# Shaping a minibinder against a purine NTP pyrophosphatase

The target was a non-canonical purine NTP pyrophosphatase from Candidatus Blackburnbacteria, possibly a single domain of it. The site combined a largely hydrophobic helical surface with neighboring loops that mixed polar and nonpolar groups.

Target sequence: MKIDFITSNAAKVNLANERLAKYGVEVLQKPLPLYEIQSLDIIEVAKSKAEQALKFTSEPFIIEDSSMCIKSLNNFPGTLLKPVFDSLGDELILRLLKKGQDRSVTVISQLIYYPGKNKELKLFQGTYNGVLPNEPRGDNMRGWKVSRIFIPKNKDKTLAEMNDQEWQEFLDDFRQDDHFEKLGNWISEK

Starting binder, 65 residues: SKSEDEKLEKLRELMEAFQEYQRKVRKLLKEAKKNGFTAEEVRDELKKLARDFQEKVEKIMKKNS

Modelled complex:
Amino acid sequence: MKIDFITSNAAKVNLANERLAKYGVEVLQKPLPLYEIQSLDIIEVAKSKAEQALKFTSEPFIIEDSSMCIKSLNNFPGTLLKPVFDSLGDELILRLLKKGQDRSVTVISQLIYYPGKNKELKLFQGTYNGVLPNEPRGDNMRGWKVSRIFIPKNKDKTLAEMNDQEWQEFLDDFRQDDHFEKLGNWISEK
Amino acid sequence: SKSEDEKLEKLRELMEAFQEYQRKVRKLLKEAKKNGFTAEEVRDELKKLARDFQEKVEKIMKKNS
């Protein structure tokens, strides 16, 4: 089974294939010029992108949007994650936190799947709880903008610090909350 | 550095705009419940708030770029 991933980020496509290959799914990169609306609701952002993509293709596709919610900053940057990190990097946001503040963070990944003509969009959400380090660490982004500043719950390393074994353990630990695993399971139940 | 100070100020402005947008949404929803706004009226006001927020983000992002 082949599914287009509407993205210009090849690392996202590689990561999607890593999680979906066992379900007999091959993910292909398909960059399209989609406009991103600003909303507090990541589902609304994802649906807007999917509606735009339907003007360009009728083939099955996925779109992924991420939100980073820092508890002490009232969930900032939220859905502004991409423009903030693309323009300002991942270090300065850590300087918005004062010493002793709660460093809890939640990353929400919204996957929207178009199964093809005459079928409804499907939504799958990944939720990843963790904490922010005092400084960015690691050098392997693994296709996520947050990888240098996200320490998953019950881990002591950022995602970007993990070797392949630690990374696989992270994916296994969050399997029930992973949006690609949810998609793969849904496809396999048919 | 001075460039880092300008970026940090831009980030603080984005955070303040985001938090103000959150407050306006919460205020709208409270007023809608109190005053019996229709679902369409709420949706239209939410769209207006989202557009105002998007314009503010774009203006902040253009500063000193």

The binder's first helix ran from the target's Leu92, Arg95 and Leu96, across its Leu73–Gly78 loop, to its Leu40. The second helix faced target Tyr35, Gln38 and Leu80. All structures and binding effects here were model predictions, and experiments might disagree. Each design made replacements in the best binder so far, called the incumbent, and was compared with it.

## Design 1

Q19R with Q22W greatly reduced predicted binding. The binder's Gln19 and Gln22 had hydrogen-bonded to the target backbone at Leu73 and Asn74, respectively. Neither bulkier replacement kept its bond, although Trp22 still lay against target Leu40. The starting binder remained the incumbent.

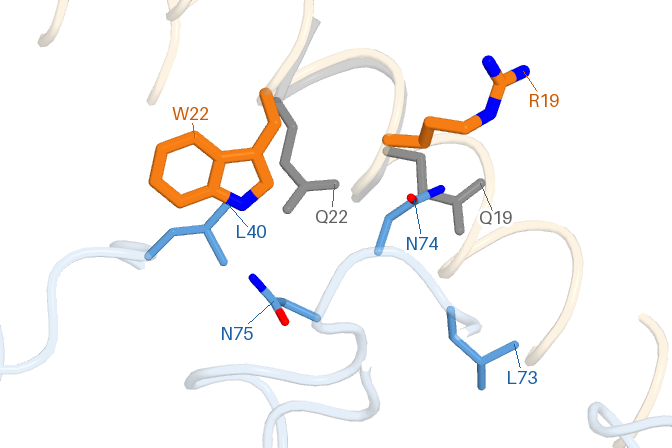
Q22W and Q19R near target Leu40, Leu73 and Asn74, with old side chains gray, new ones orange and target residues blue. In every panel, a dashed line is a polar contact in that particular model; the description keeps to bonds found in a majority of the models.

## Design 2

L8F with Y21Q ranked better and became the incumbent. Binder Leu8 had packed against target Arg95, whereas the broader Phe8 also covered Leu92 and Leu96. Binder Gln21 kept the tyrosine's contact with target Leu40. Extra hydrophobic burial plausibly helped, though neither replacement was tested alone.

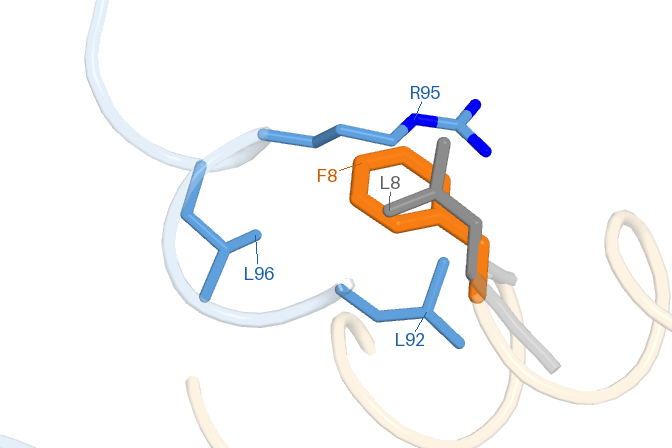
L8F beside target Leu92, Arg95 and Leu96.

## Design 3

M15L and M61L left predicted binding essentially unchanged, so neither was kept. Binder Leu15 retained target Phe76 and Leu96 but lost Leu73, and binder Leu61 only grazed target Pro83, where methionine had packed. These conservative hydrophobic swaps appeared tolerable.

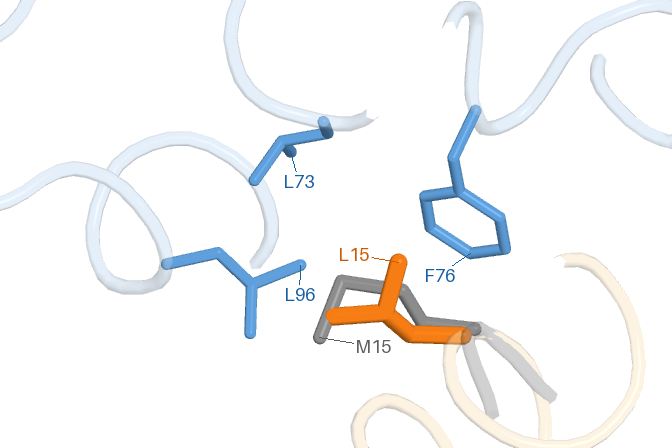
M15L among target Leu73, Phe76 and Leu96.

## Design 4

The predicted effect of F8Y, R12M, F18N and Q54E was strongly negative. Binder Phe18 had spread across target Leu40, Asn75, Phe76, Pro77, Gly78 and Leu80, but the small, polar Asn18 kept only Phe76, probably the main cost. Binder Tyr8 also lost target Leu92. Binder Met12 gained packing on target Leu96, and binder Glu54 preserved the hydrogen bond to target Tyr35.

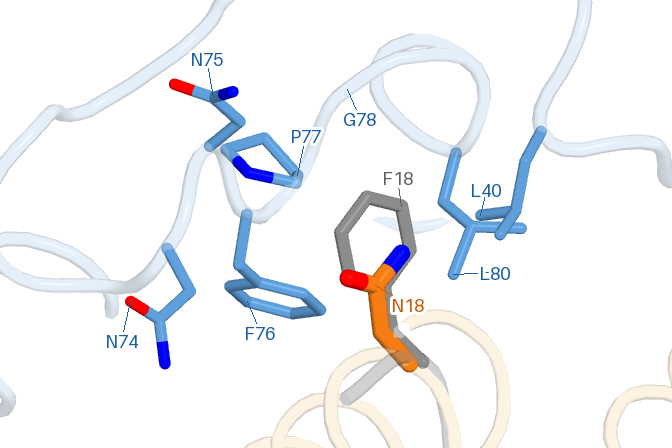
F18N facing target Leu40, Leu80 and the Asn74–Gly78 loop.

## Design 5

F8L, F18H, Q19I and Q22S together ranked worse. Binder Leu8 barely reached the target helix that phenylalanine had covered, and binder His18 lost target Pro77, Gly78 and Leu80. The binder's Ile19 and Ser22 gave up the glutamines' backbone hydrogen bonds. With losses so widespread, no single cause stood out.

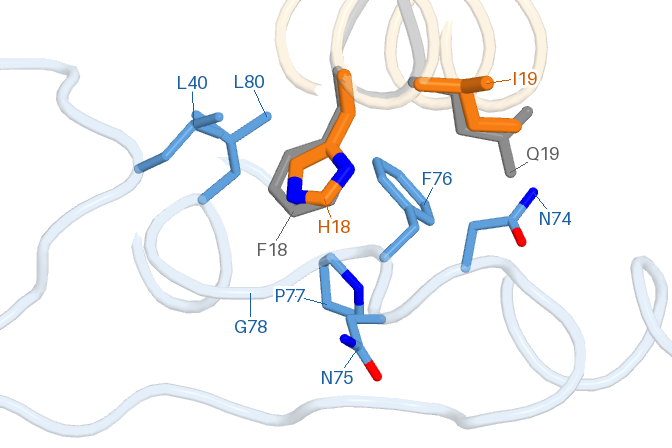
F18H and Q19I near target Leu40, Asn74 and Phe76.

## Design 6

L14M with V57Y was computed to be highly unfavorable. Binder Met14 kept target Phe76 and added Leu80, while binder Tyr57 traded target Leu80 for Pro83. Neighboring contacts disappeared, including binder Phe53's with target Gln38, suggesting that the large ring disturbed the second helix's fit.

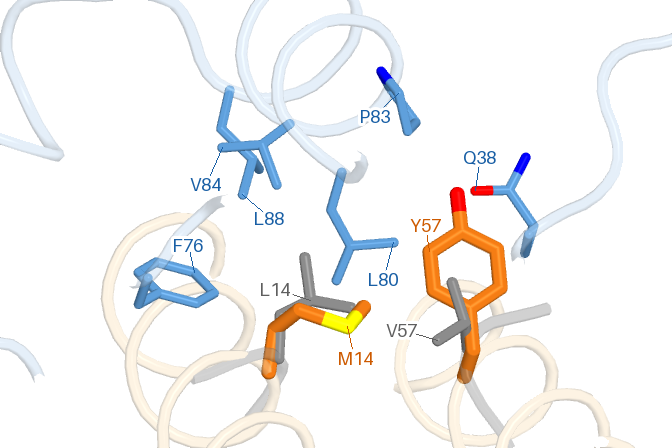
L14M and V57Y around target Gln38, Phe76, Leu80 and Pro83.

## Design 7

Predicted binding fell sharply with E4L, L14G, Q19H and E58M. Binder Gly14 nearly abandoned leucine's contact with target Phe76, and glycine also tends to destabilize helices. Binder Met58 lost glutamate's hydrogen bond to target Tyr35. These losses apparently outweighed binder Leu4's new packing on target Leu92, even though binder His19 kept the bond to target Leu73.

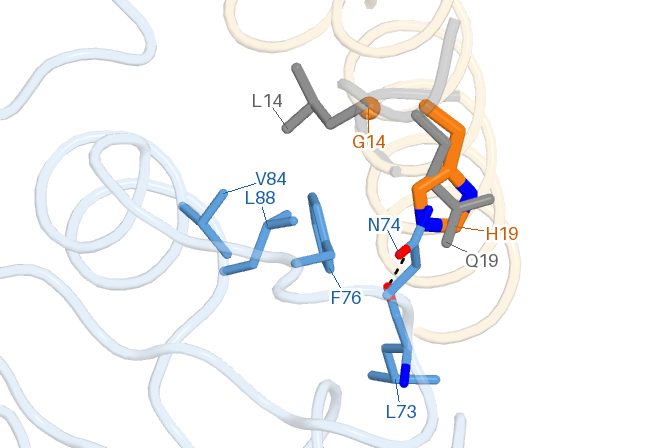
Q19H and L14G near target Leu73, Asn74 and Phe76.

## Design 8

The pair Q22H and V57A ranked far worse. Binder His22 made no steady contact, forfeiting the bond to target Asn74's backbone. Binder Ala57 only brushed target Gln38 and lost Leu80, presumably being too small to fill valine's space. Either loss could have been responsible.

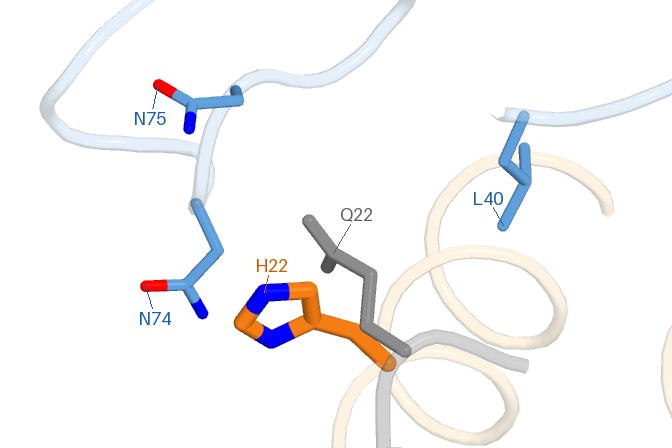
Q22H beside target Leu40, Asn74 and Asn75.

## Design 9

R12N and F18W had a negative predicted effect. Binder Asn12, like the arginine, scarcely touched target Leu96. Binder Trp18 kept phenylalanine's partners and added a hydrogen bond to target Asn74's backbone, while binder Gln19 lost its bond to target Leu73. The contacts did not clearly explain the decline.

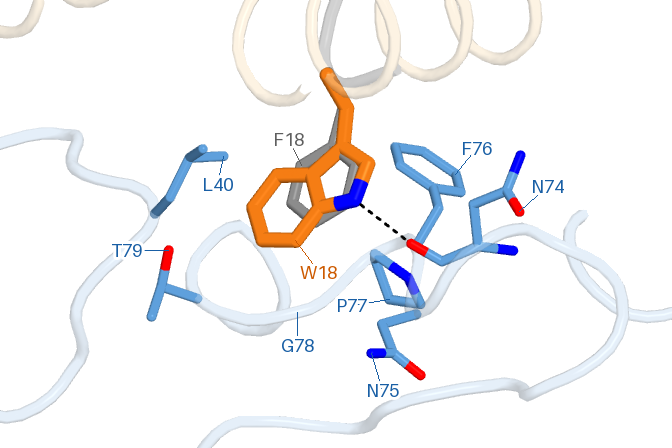
F18W against target Leu40 and the Asn74–Thr79 loop.

## Design 10

With F8E and L14H, the design ranked far worse and had no reliably predicted binding position. Binder Phe8 had covered target Leu92, Arg95 and Leu96, and binder Leu14 had met target Phe76. Charged or polar groups probably suited these largely nonpolar surfaces poorly.

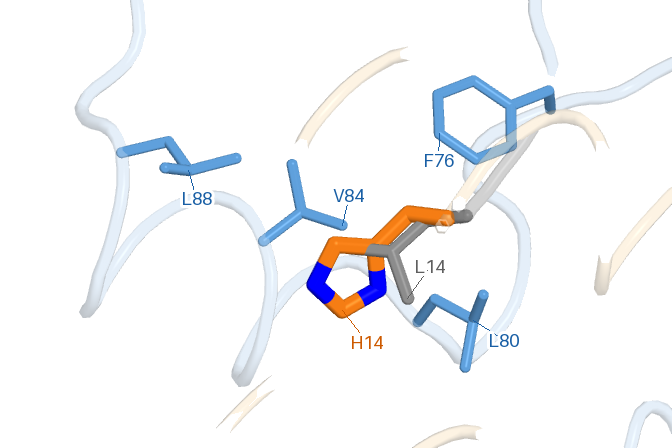
L14H near target Phe76, Leu80, Val84 and Leu88.

## Design 11

F18H plus Q54G reduced predicted binding. Of phenylalanine's target partners, binder His18 retained only Leu40 and Phe76. Binder Gly54 lost glutamine's hydrogen bond to target Tyr35, and binder Gln19's bond to target Leu73 also vanished. Thinner coverage of the loop may have contributed.

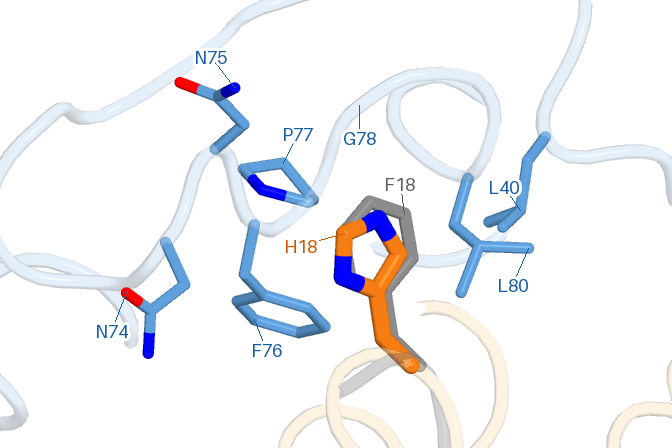
F18H facing target Leu40, Phe76, Pro77 and Leu80.

## Design 12

The computed effect of M15I and V57H was severely unfavorable, and the model could not place the binder with confidence. Binder Met15 had lain against target Leu73, Phe76 and Leu96, and binder Val57 against target Gln38 and Leu80. Isoleucine's branching or histidine's polar bulk might have spoiled the fit.

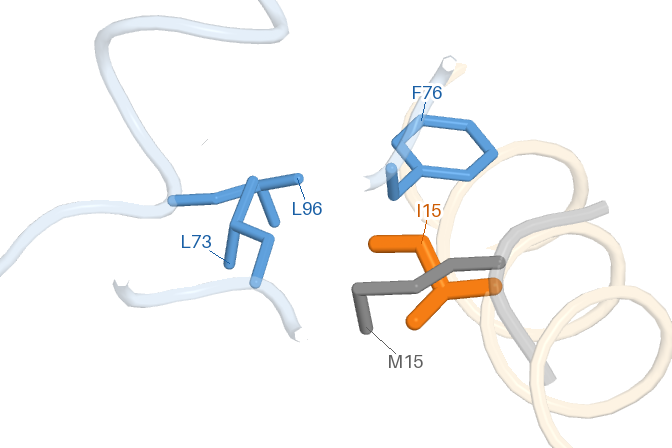
M15I near target Leu73, Phe76 and Leu96.

## Design 13

L11R with F18E ranked much worse and left the binder's placement uncertain. Binder Leu11 had nestled among target Phe76, Leu88, Leu92, Ile93 and Leu96, while binder Phe18 had covered the loop. Burying charges at these positions would likely carry a heavy cost in lost hydration.

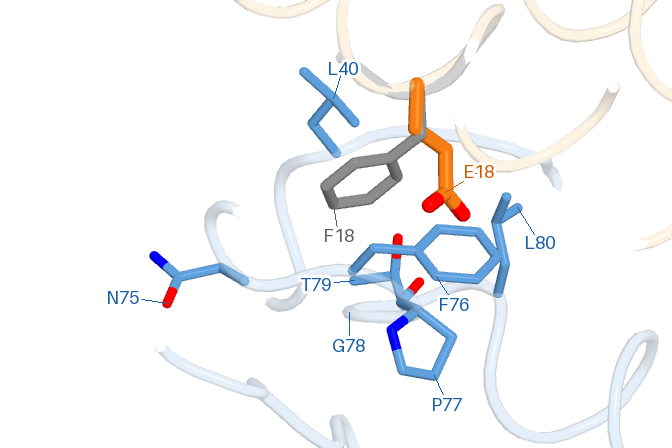
F18E, overlaid on the earlier design's pose, near target Leu40, Phe76 and Leu80.

## Design 14

Combining F8Y, M15F, A50N and M61Y was computed to be unfavorable. Binder Phe15 kept methionine's partners and binder Asn50 reached target Ser39. However, binder Tyr8 again lost target Leu92, binder Tyr61 shifted from target Pro83 to Ser87, and binder Val57 lost its packing. The added bulk may have displaced the second helix.

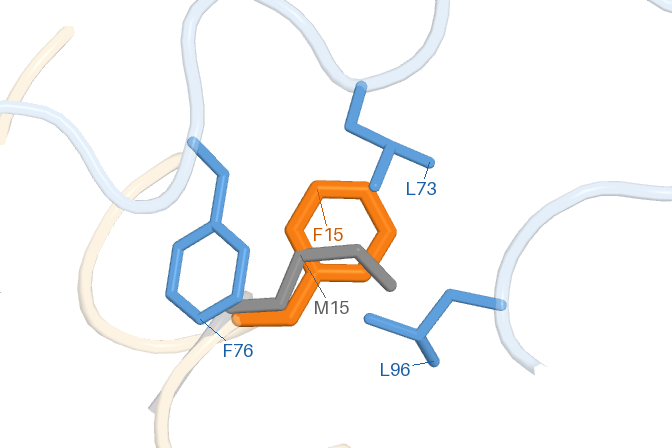
M15F among target Leu73, Phe76 and Leu96.

## Design 15

M15L, F18H, Q19L and E58K ranked about level with the incumbent, which stayed. Binder His18 packed less widely than phenylalanine but now hydrogen-bonded to the target backbone at Asn74 and Phe76, perhaps compensating. The binder's Leu15 and Leu19 both lost target Leu73, though Leu19 still packed on target Asn74. Binder Lys58 dropped the bond to target Tyr35.

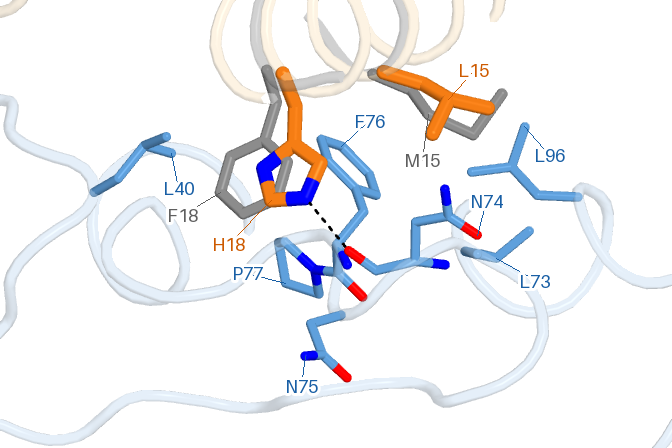
F18H and M15L near target Leu73, Asn74, Phe76 and Leu96.

## Design 16

Q19L, F53Y, Q54G and M61L improved predicted binding, and all passed into the new incumbent. Binder Leu19 kept target Asn74 without glutamine's hydrogen bond, binder Tyr53 kept target Gln38 and Leu40 but lost Leu80, and binder Leu61 retained target Pro83. The bonds from binder positions 54 and 58 to target Tyr35 disappeared. The contacts did not account for the gain, but suggested that those hydrogen bonds were dispensable.

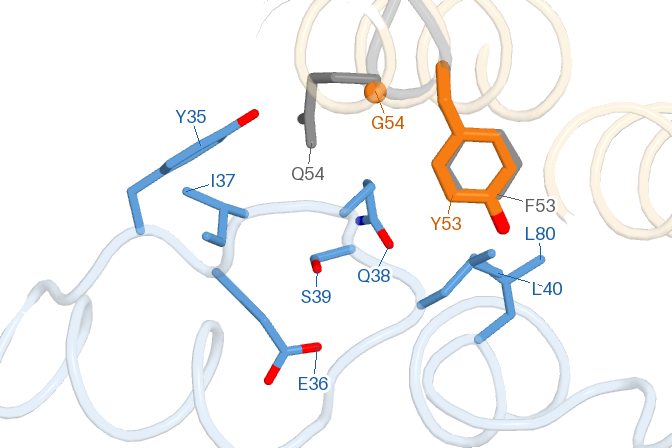
F53Y and Q54G beside target Tyr35, Gln38, Leu40 and Leu80.

## Design 17

The predicted effect of R12E with A50D was positive, and both were kept. Binder Ala50 had barely met target Gln38, whereas Asp50 packed against target Ser39 and hydrogen-bonded to it, a natural pairing for a carboxylate. Binder Glu12, like arginine, only grazed target Leu96. The new bond was a plausible cause, though the charge reversal could also have mattered.

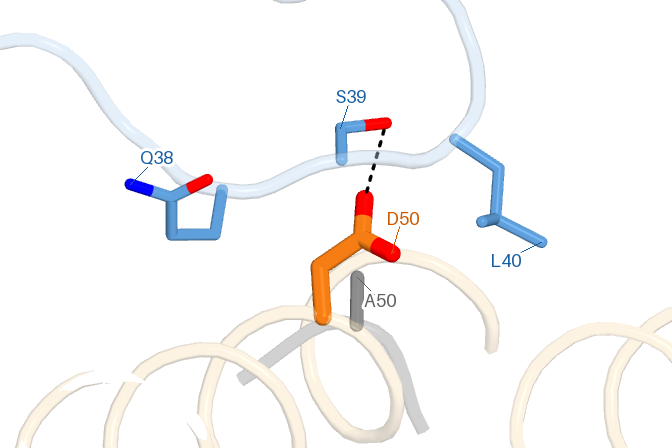
A50D beside target Gln38, Ser39 and Leu40.

## The resulting binder

Design 17 was the overall best, ranking far better than the start with a confidently predicted interface. It carried L8F, R12E, Q19L, Y21Q, A50D, F53Y, Q54G and M61L.

Final sequence: SKSEDEKFEKLEELMEAFLEQQRKVRKLLKEAKKNGFTAEEVRDELKKLDRDYGEKVEKILKKNS

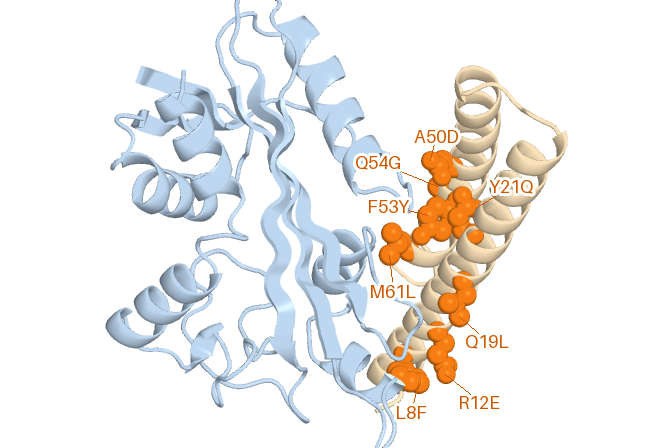
The final complex, with the target pale blue, the binder pale orange and side chains differing from the start as orange spheres.

## What the target wanted

The predictions favored a hydrophobic stripe on the binder's first helix: Phe8 against target Arg95 and Leu96, Leu11 in the nonpolar cluster, Leu14 and methionine or leucine at 15 against target Phe76, and Phe18 across the loop. Histidine at 18 broke even only in the design where it bonded to the target backbone. Binder Gln22, bonded to target Asn74, was present in every improved design, whereas position 19 accepted leucine.

On the second helix, the predictions favored an aromatic at 53 near target Gln38 and Leu40, compact Val57 against target Leu80, leucine or methionine at 61 against target Pro83, and Asp50 beside target Ser39. They argued against charges at binder positions 8, 11 and 18, glycine or histidine at 14, replacing Gln22, and resizing Val57. Because replacements always came in groups, each preference remained an inference.